Biochemist: The target is shikimate kinase from Sphaerobacteraceae: MRIAVVGVCASGKTTIVRALRQAGYDAYVVAQEHSIIPDLWRRSRPDHVVVLEADLETIRQRRGPAWPEWLYRTQCDRLADARANATVTIDTGALTVDETVRAILAAIESRE

The starting binder is a nanobody, numbered sequentially along its chain: EVQLVESGGGLVQAGGSLRLSCVASGIDLSGTLLAWYRQPPGNERDWVATIFSSRTRYADSVKGRFTVSRDNAKNTLYLQMNSLEPEDTATYYCWDLAYDIWGQGTLVTVSS

A model of the two together, with the target as the first chain:
């Protein structure tokens, strides 16, 4: 089972993928937020795509107050196809790593 | 204070069986994601098994021989190891996702 994780910069992708791998899952990041290809995430043929979200205020707390709004919005736009096809979309500003991972795995389990 | 303590390791002959325990204090293990890892002498820690909710996952090298289970009343994670091989010789660790903590380990030595 292959789990593609996408989201805007500083949404927690690397942290969540590391936790999923440590739990024994085949998870990986796709840099969809940097791609002009709308469905880049499909090229690795994942069984599930997971979208991590955070609002601009949260991103600025993590990256600094000067993080550009135009970049944030561009990245959100590039995630539109993944969001439309996501097994789950999770707001990481509202959850801990543990809560996020458990929500991902619960969503995957309900599809099986 | 949150702690995980492994026990049940020892010396066993090839083909034998051993049951490891991981007792938690300061946290409730019910419903959490828990994993067993092992570290062979001179090597990195390798994932062995994960339990989340009612689901279990196993590394290919132990599938069919090892069983992970949980006793919520005793706040304890178990690893039943059957048909042991010399290659199973390692220090065994339990890991909890929620607190990202490890136990101190219990040594298993399988003699030929």
């Amino acid at each position: 089972m292959r789990i593609a994780v996408v989201g805007v910069c500083a949404s927690g992708k690397t942290t969540i993928v590391r936790a999923l791998r440590q739990a024994g899952y085949d998870a990986y990041v796709v840099a969809q937020e940097h791609s002009i290809i709308p469905d880049l995430w499909r090229r690795s043929r994942p069984d599930h795509v997971v979208v991590l979200e955070a609002d601009l205020e949260t991103i600025r707390q993590r990256r600094g107050p000067a993080w550009p709004e135009w970049l944030y919005r561009t990245q959100c736009d590039r995630l539109a196809d993944a969001r439309a096809n996501a097994t789950v979309t999770i707001d990481t500003g509202a959850l801990t790593v543990d809560e996020t991972v458990r929500a991902i795995l619960a969503a995957i389990e309900s599809r099986e | 204070e949150v702690q995980l303590v492994e026990s049940g390791g020892g010396l066993v002959q090839a083909g034998g069986s051993l049951r490891l325990s991981c007792v938690a204090s300061g946290i409730d293990l019910s419903g959490t994601l828990l994993a067993w890892y092992r570290q062979p002498p001179g090597n990195e820690r390798d994932w062995v098994a994960t339990i989340f909710s009612s689901r279990t996952r196993y590394a290919d090298s132990v599938k069919g021989r090892f069983t992970v289970s949980r006793d919520n009343a005793k706040n304890t994670l178990y690893l039943q190891m059957n048909s042991l091989e010399p290659e199973d010789t390692a220090t065994y660790y339990c890991w909890d996702l929620a607190y990202d903590i490890w136990g101190q380990g219990t040594l298993v030595t399988v003699s030929s």

Structural biologist: Every structure and outcome here is a computed prediction, with nothing measured in a lab.

Biochemist: Consider L33I, in the binder's CDR1. Does it raise, lower or preserve binding?

Structural biologist: It is predicted to preserve it. Leu33 rests on the target's Ala23, whereas isoleucine meets the target's Val101, Arg102 and Leu105 on another helix. The trade looks even, and the starting design remains our reference, the best so far.

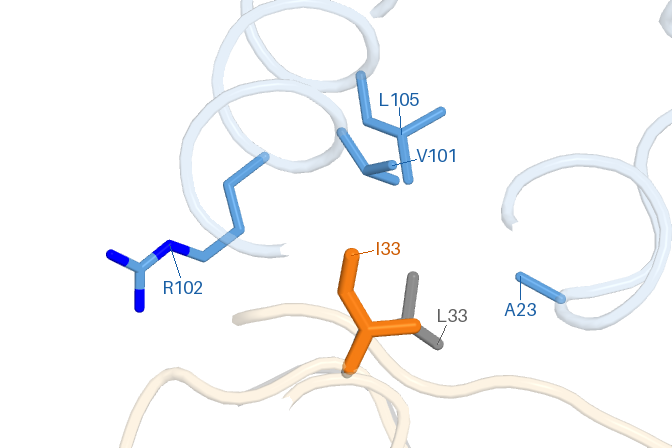
L33I beside target Ala23, Val101, Arg102 and Leu105, with the old side chain gray, the new one orange and target residues blue. The close-ups each come from a single predicted structure, whose polar contacts are dashed; the description keeps to bonds found in a majority of the models.

Biochemist: Does R57L, in CDR2, do anything to binding at all?

Structural biologist: Yes, it greatly weakens predicted binding. Arg57 hydrogen-bonds to the backbone of target Gly24 and lies against neighboring Tyr25. With leucine, the binder has no reliable placement, probably because that side chain cannot donate a hydrogen bond.

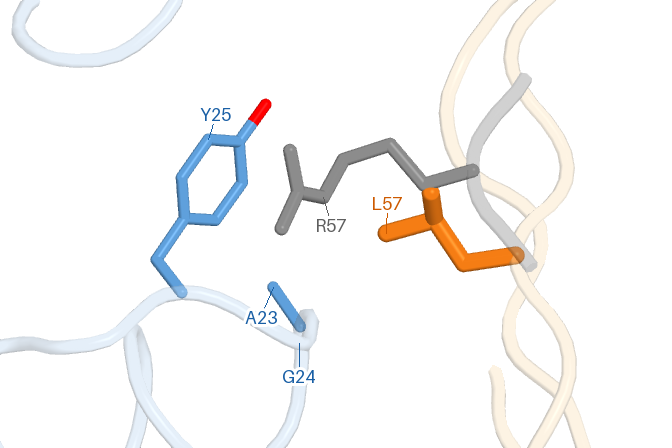
R57L with target Ala23, Gly24 and Tyr25.

Biochemist: What is the expected outcome of S54K, W95E and A98V together?

Structural biologist: Probably much diminished binding, with no dependable complex. In CDR3, Trp95 covers target Gln22 and Ala23, and Ala98 touches target Asp98; CDR2's Ser54 has no steady partner. Replacing a broad ring with a carboxylate could be costly, but this round cannot separate the changes.

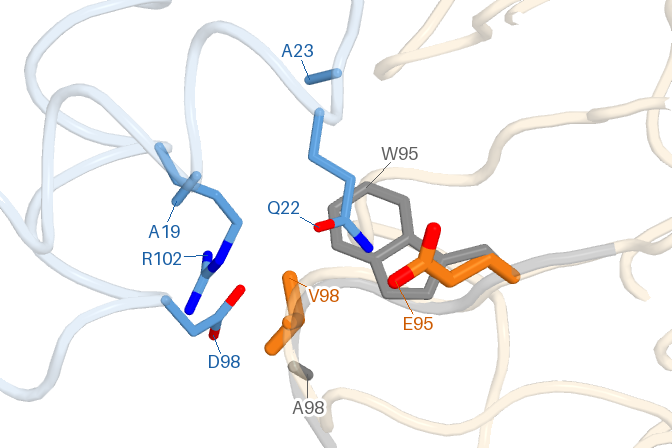
A98V and W95E with target Ala19, Gln22, Ala23, Asp98 and Arg102.

Biochemist: Tell me plainly whether D100S helps or harms binding.

Structural biologist: It harms it, in the prediction. Asp100 in CDR3 only grazes target Gln22, and serine loses that touch, while the backbone of binder Gly31 gains a hydrogen bond to target Arg102. These contacts don't explain the decline.

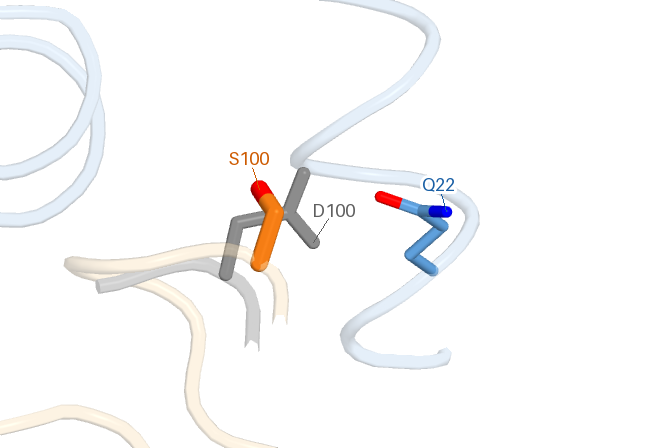
D100S with target Gln22.

Biochemist: Is L33H with S54Y an upgrade or a downgrade?

Structural biologist: A large predicted downgrade, with no convincing docking. Histidine brings polarity where Leu33 meets target Ala23, and tyrosine adds bulk where Ser54 has no stable contact. Either could be responsible.

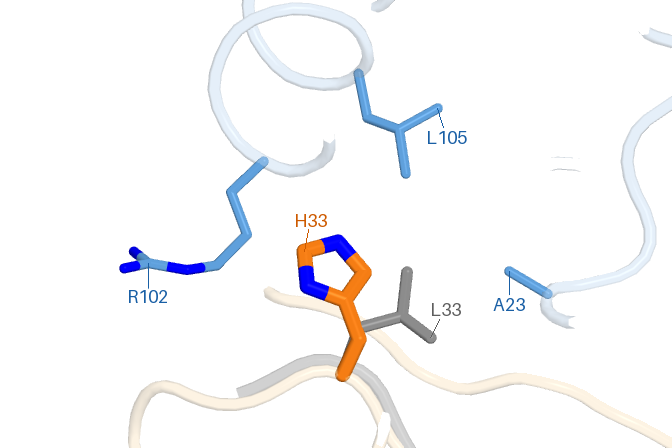
L33H with target Ala23, Arg102 and Leu105.

Biochemist: Consider L97F, in CDR3. Does binding rise, fall or hold?

Structural biologist: Predicted binding falls sharply. Leu97 fits against target Asp98 and Val101, and with phenylalanine the binder's position becomes uncertain. The rigid ring may be too large for that spot.

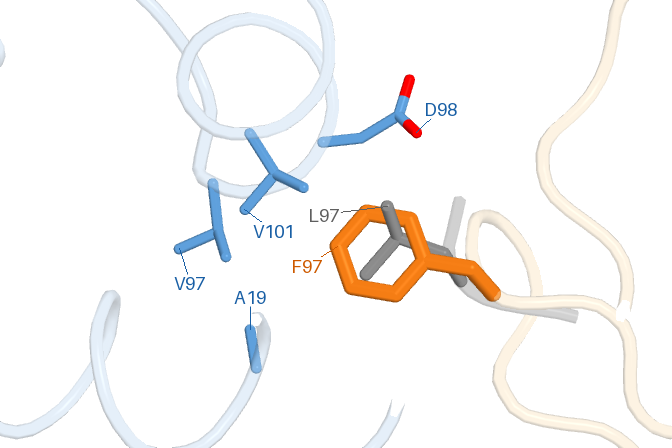
L97F with target Ala19, Val97, Asp98 and Val101.

Biochemist: Does D28T do anything to binding?

Structural biologist: Not really, it's computed to be neutral. Neither residue at this CDR1 position keeps contact with the target, which probably explains the indifference.

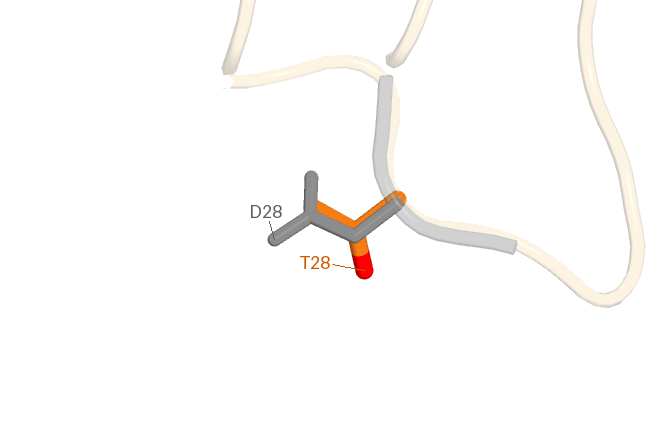
D28T, with no target residue close enough to draw.

Biochemist: What should we expect from G31S, T50P and R55M?

Structural biologist: Probably far weaker binding, with no settled arrangement. In the reference, Gly31 brushes target Arg102, Thr50 touches target Ala23 and hydrogen-bonds to its backbone, and Arg55 leans on target Glu109. Proline removes a hydroxyl and could distort the strand, though it isn't tested alone.

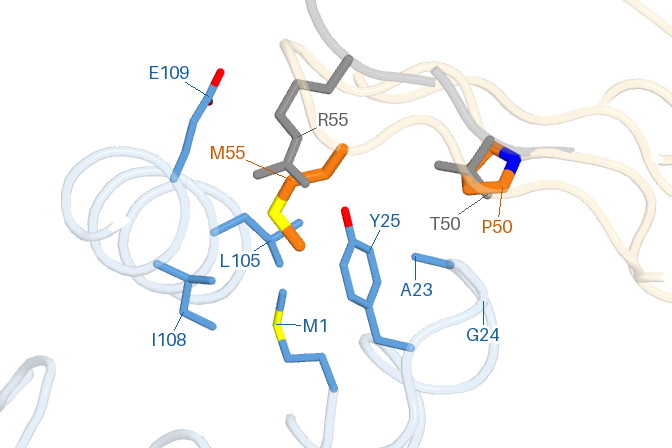
R55M and T50P with target residues including Ala23, Gly24 and Glu109.

Biochemist: Plainly, do R55K and R57H help or harm?

Structural biologist: Neither, really, by prediction. Lys55 still lies against target Glu109, and His57 keeps the hydrogen bond to target Gly24 while contacting it and Tyr25. Set beside leucine's result, this suggests position 57 needs hydrogen bonding more than arginine itself. The starting design is still the reference.

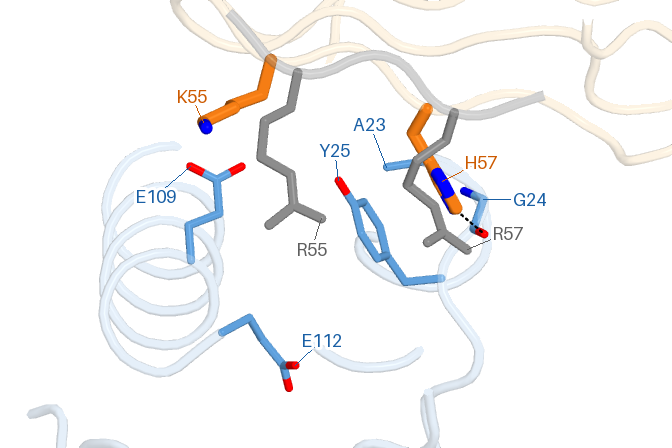
R57H and R55K with target Gly24, Tyr25, Glu109 and Glu112.

Biochemist: Is the A98K variant an upgrade or a downgrade?

Structural biologist: A predicted upgrade, and it becomes the reference. Like alanine, the binder's Lys98 sits against the target's Asp98. A positive charge near that acid plausibly helps, although no salt bridge appears.

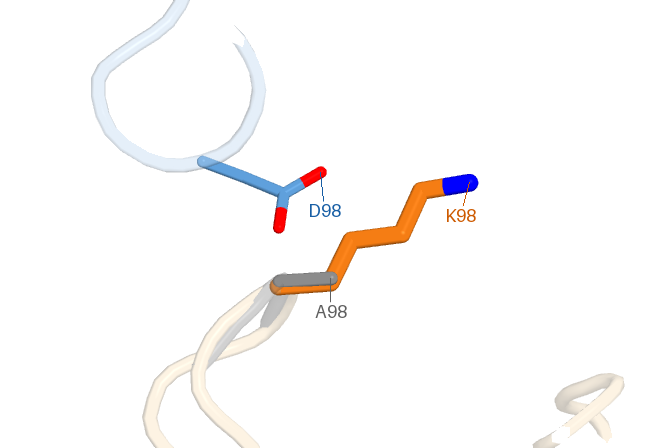
Binder A98K with target Asp98.

Biochemist: Consider T50I, R57L and L97I. Do they raise, lower or preserve binding?

Structural biologist: They lower modelled binding severely, leaving no trustworthy fit. The side chains that hydrogen-bond to the target backbone at Ala23 and Gly24 both become hydrocarbons, and Leu97 is reshaped where it meets target Asp98 and Val101. R57L was damaging alone, so it may be enough to explain this.

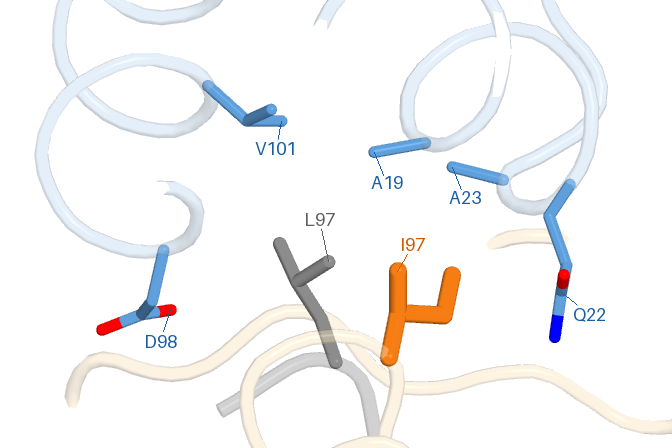
L97I with target Ala19, Gln22, Ala23, Asp98 and Val101.

Biochemist: Do F52M, R55K and K98R do anything together?

Structural biologist: Not really; predicted binding holds and the reference stays. Met52 keeps Phe52's contacts with target Arg102 and Leu105 but drops Glu109. Lys55 touches target Glu109 but lacks the salt bridge Arg55 now makes to target Glu112. Arg98 gains one with target Asp98, yet approaches the target's positive Arg102. Gains and losses may cancel.

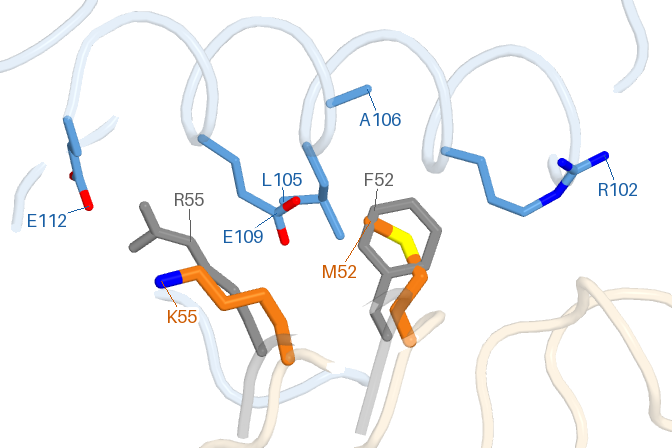
F52M and R55K with target Arg102, Leu105, Ala106, Glu109 and Glu112.

Biochemist: What is the expected outcome of S53Y?

Structural biologist: Probably diminished binding. Ser53 in CDR2 has no lasting contact, and tyrosine only skims target Arg102. The ring finds little to do, but the contacts give no clear reason for the loss.

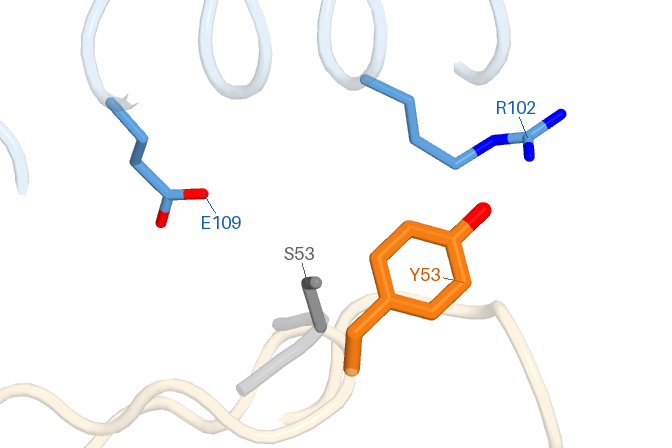
S53Y with target Arg102 and Glu109.

Biochemist: Tell me whether L33Y with F52P helps or harms.

Structural biologist: It harms predicted binding badly, and no clear binding mode emerges. Proline removes the ring lying across target Arg102, Leu105 and Glu109, while tyrosine may crowd Leu33's place by target Ala23. Their shares are unknown.

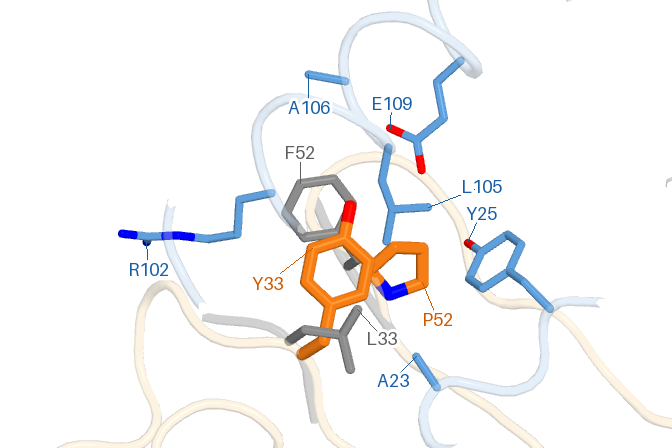
L33Y and F52P with target Ala23, Arg102, Leu105 and Glu109.

Biochemist: Is combining L33I, S53R and R55S an upgrade or a downgrade?

Structural biologist: An upgrade in the prediction, and all three enter the reference. Previously unengaged, position 53 now forms a salt bridge to target Glu109. Ser55 gives up arginine's bridge to target Glu112 and hydrogen-bonds to Glu109, as does binder Ser54. Ile33 shifts from target Ala23 to Val101, Arg102 and Leu105, while binder Thr50 and Phe52 gain packing on target Ala23 and Ala106, respectively. Since L33I alone was neutral, I suspect the polar network, but no single change can take the credit.

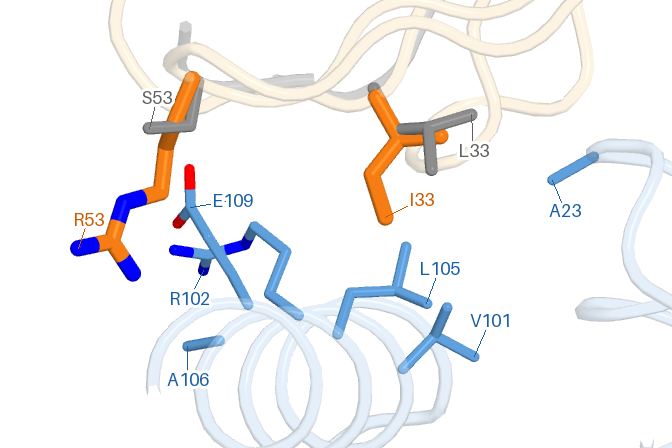
L33I and S53R with target Ala23, Val101, Arg102, Leu105 and Glu109.

Biochemist: Consider G31R, S55P and R57I. Does binding rise, fall or hold?

Structural biologist: It is predicted to fall steeply, with no reliable docking. Ser55's hydrogen bond to target Glu109 and Arg57's to target Gly24 both lose their donors, and arginine replaces a glycine that just reaches target Arg102, risking repulsion. Any of these could contribute.

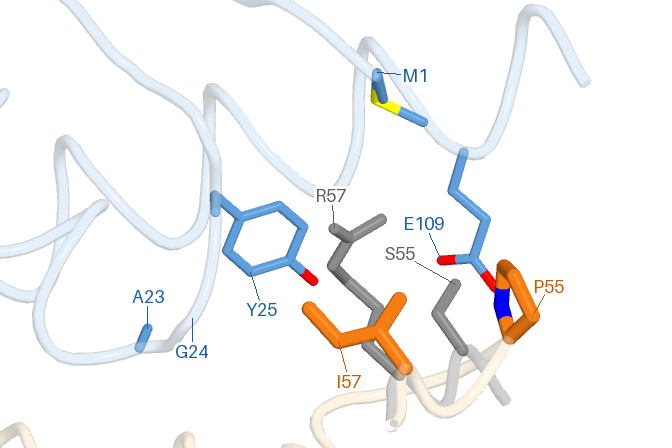
R57I and S55P with target Gly24, Tyr25 and Glu109.

Biochemist: Do T32L and S54F do anything to binding?

Structural biologist: Yes, they strengthen it as modelled, and both join the reference. Position 54 still hydrogen-bonds to target Glu109, now through its backbone, and phenylalanine adds packing against that residue. Position 32 has no steady contact before or after, so Phe54 is the likelier contributor, though an indirect effect of Leu32 remains possible.

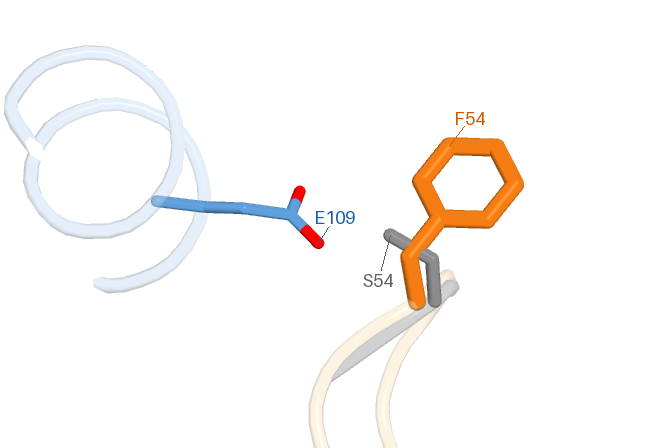
S54F with target Glu109.

Biochemist: What is the expected outcome of S55D?

Structural biologist: Probably greatly diminished binding, so the reference stands. Serine's hydrogen bond to target Glu109 gives way to one carboxylate pressed against another, and binder Phe52 loses contact with target Ala106. Charge repulsion is the likely cause.

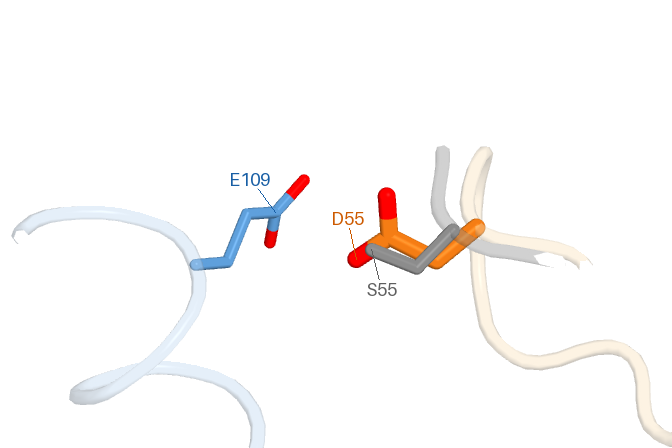
S55D with target Glu109.

Biochemist: Which design comes out best overall?

Structural biologist: The one carrying T32L, L33I, S53R, S54F, R55S and A98K. Its interface is confidently modelled, and it is predicted to bind far better than the start: EVQLVESGGGLVQAGGSLRLSCVASGIDLSGLILAWYRQPPGNERDWVATIFRFSTRYADSVKGRFTVSRDNAKNTLYLQMNSLEPEDTATYYCWDLKYDIWGQGTLVTVSS

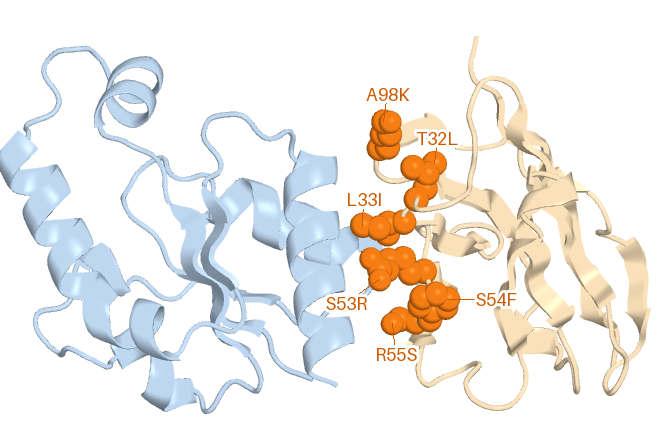
The final complex, with the target pale blue, the binder pale orange and side chains that differ from the start as orange spheres.

Biochemist: So what does this target want from a binder?

Structural biologist: The predictions favor holding two neighboring surfaces. On the first, the target's Gln22, Ala23 and Gly24 offer their backbone to hydrogen bonds from binder Tyr37, Thr50 and Arg57, with Trp47 and Trp95 packed alongside. Histidine also appears to serve at 57.

On the second, the target helix from Asp98 to Glu109, they favor medium-sized aliphatic side chains at binder positions 33 and 97, a hydrophobic one such as phenylalanine at 52, and a positive one at 98. Target Glu109 is best surrounded, with a salt bridge from binder Arg53, packing and a backbone hydrogen bond from Phe54, and a hydrogen bond from Ser55.

They disfavor an acid at binder position 55, leucine at 57 and phenylalanine at 97, and less strongly tyrosine at 53 and serine at 100. Prolines in CDR2, rings at 33 and glutamate at 95 also look risky, though that evidence comes only from combined changes.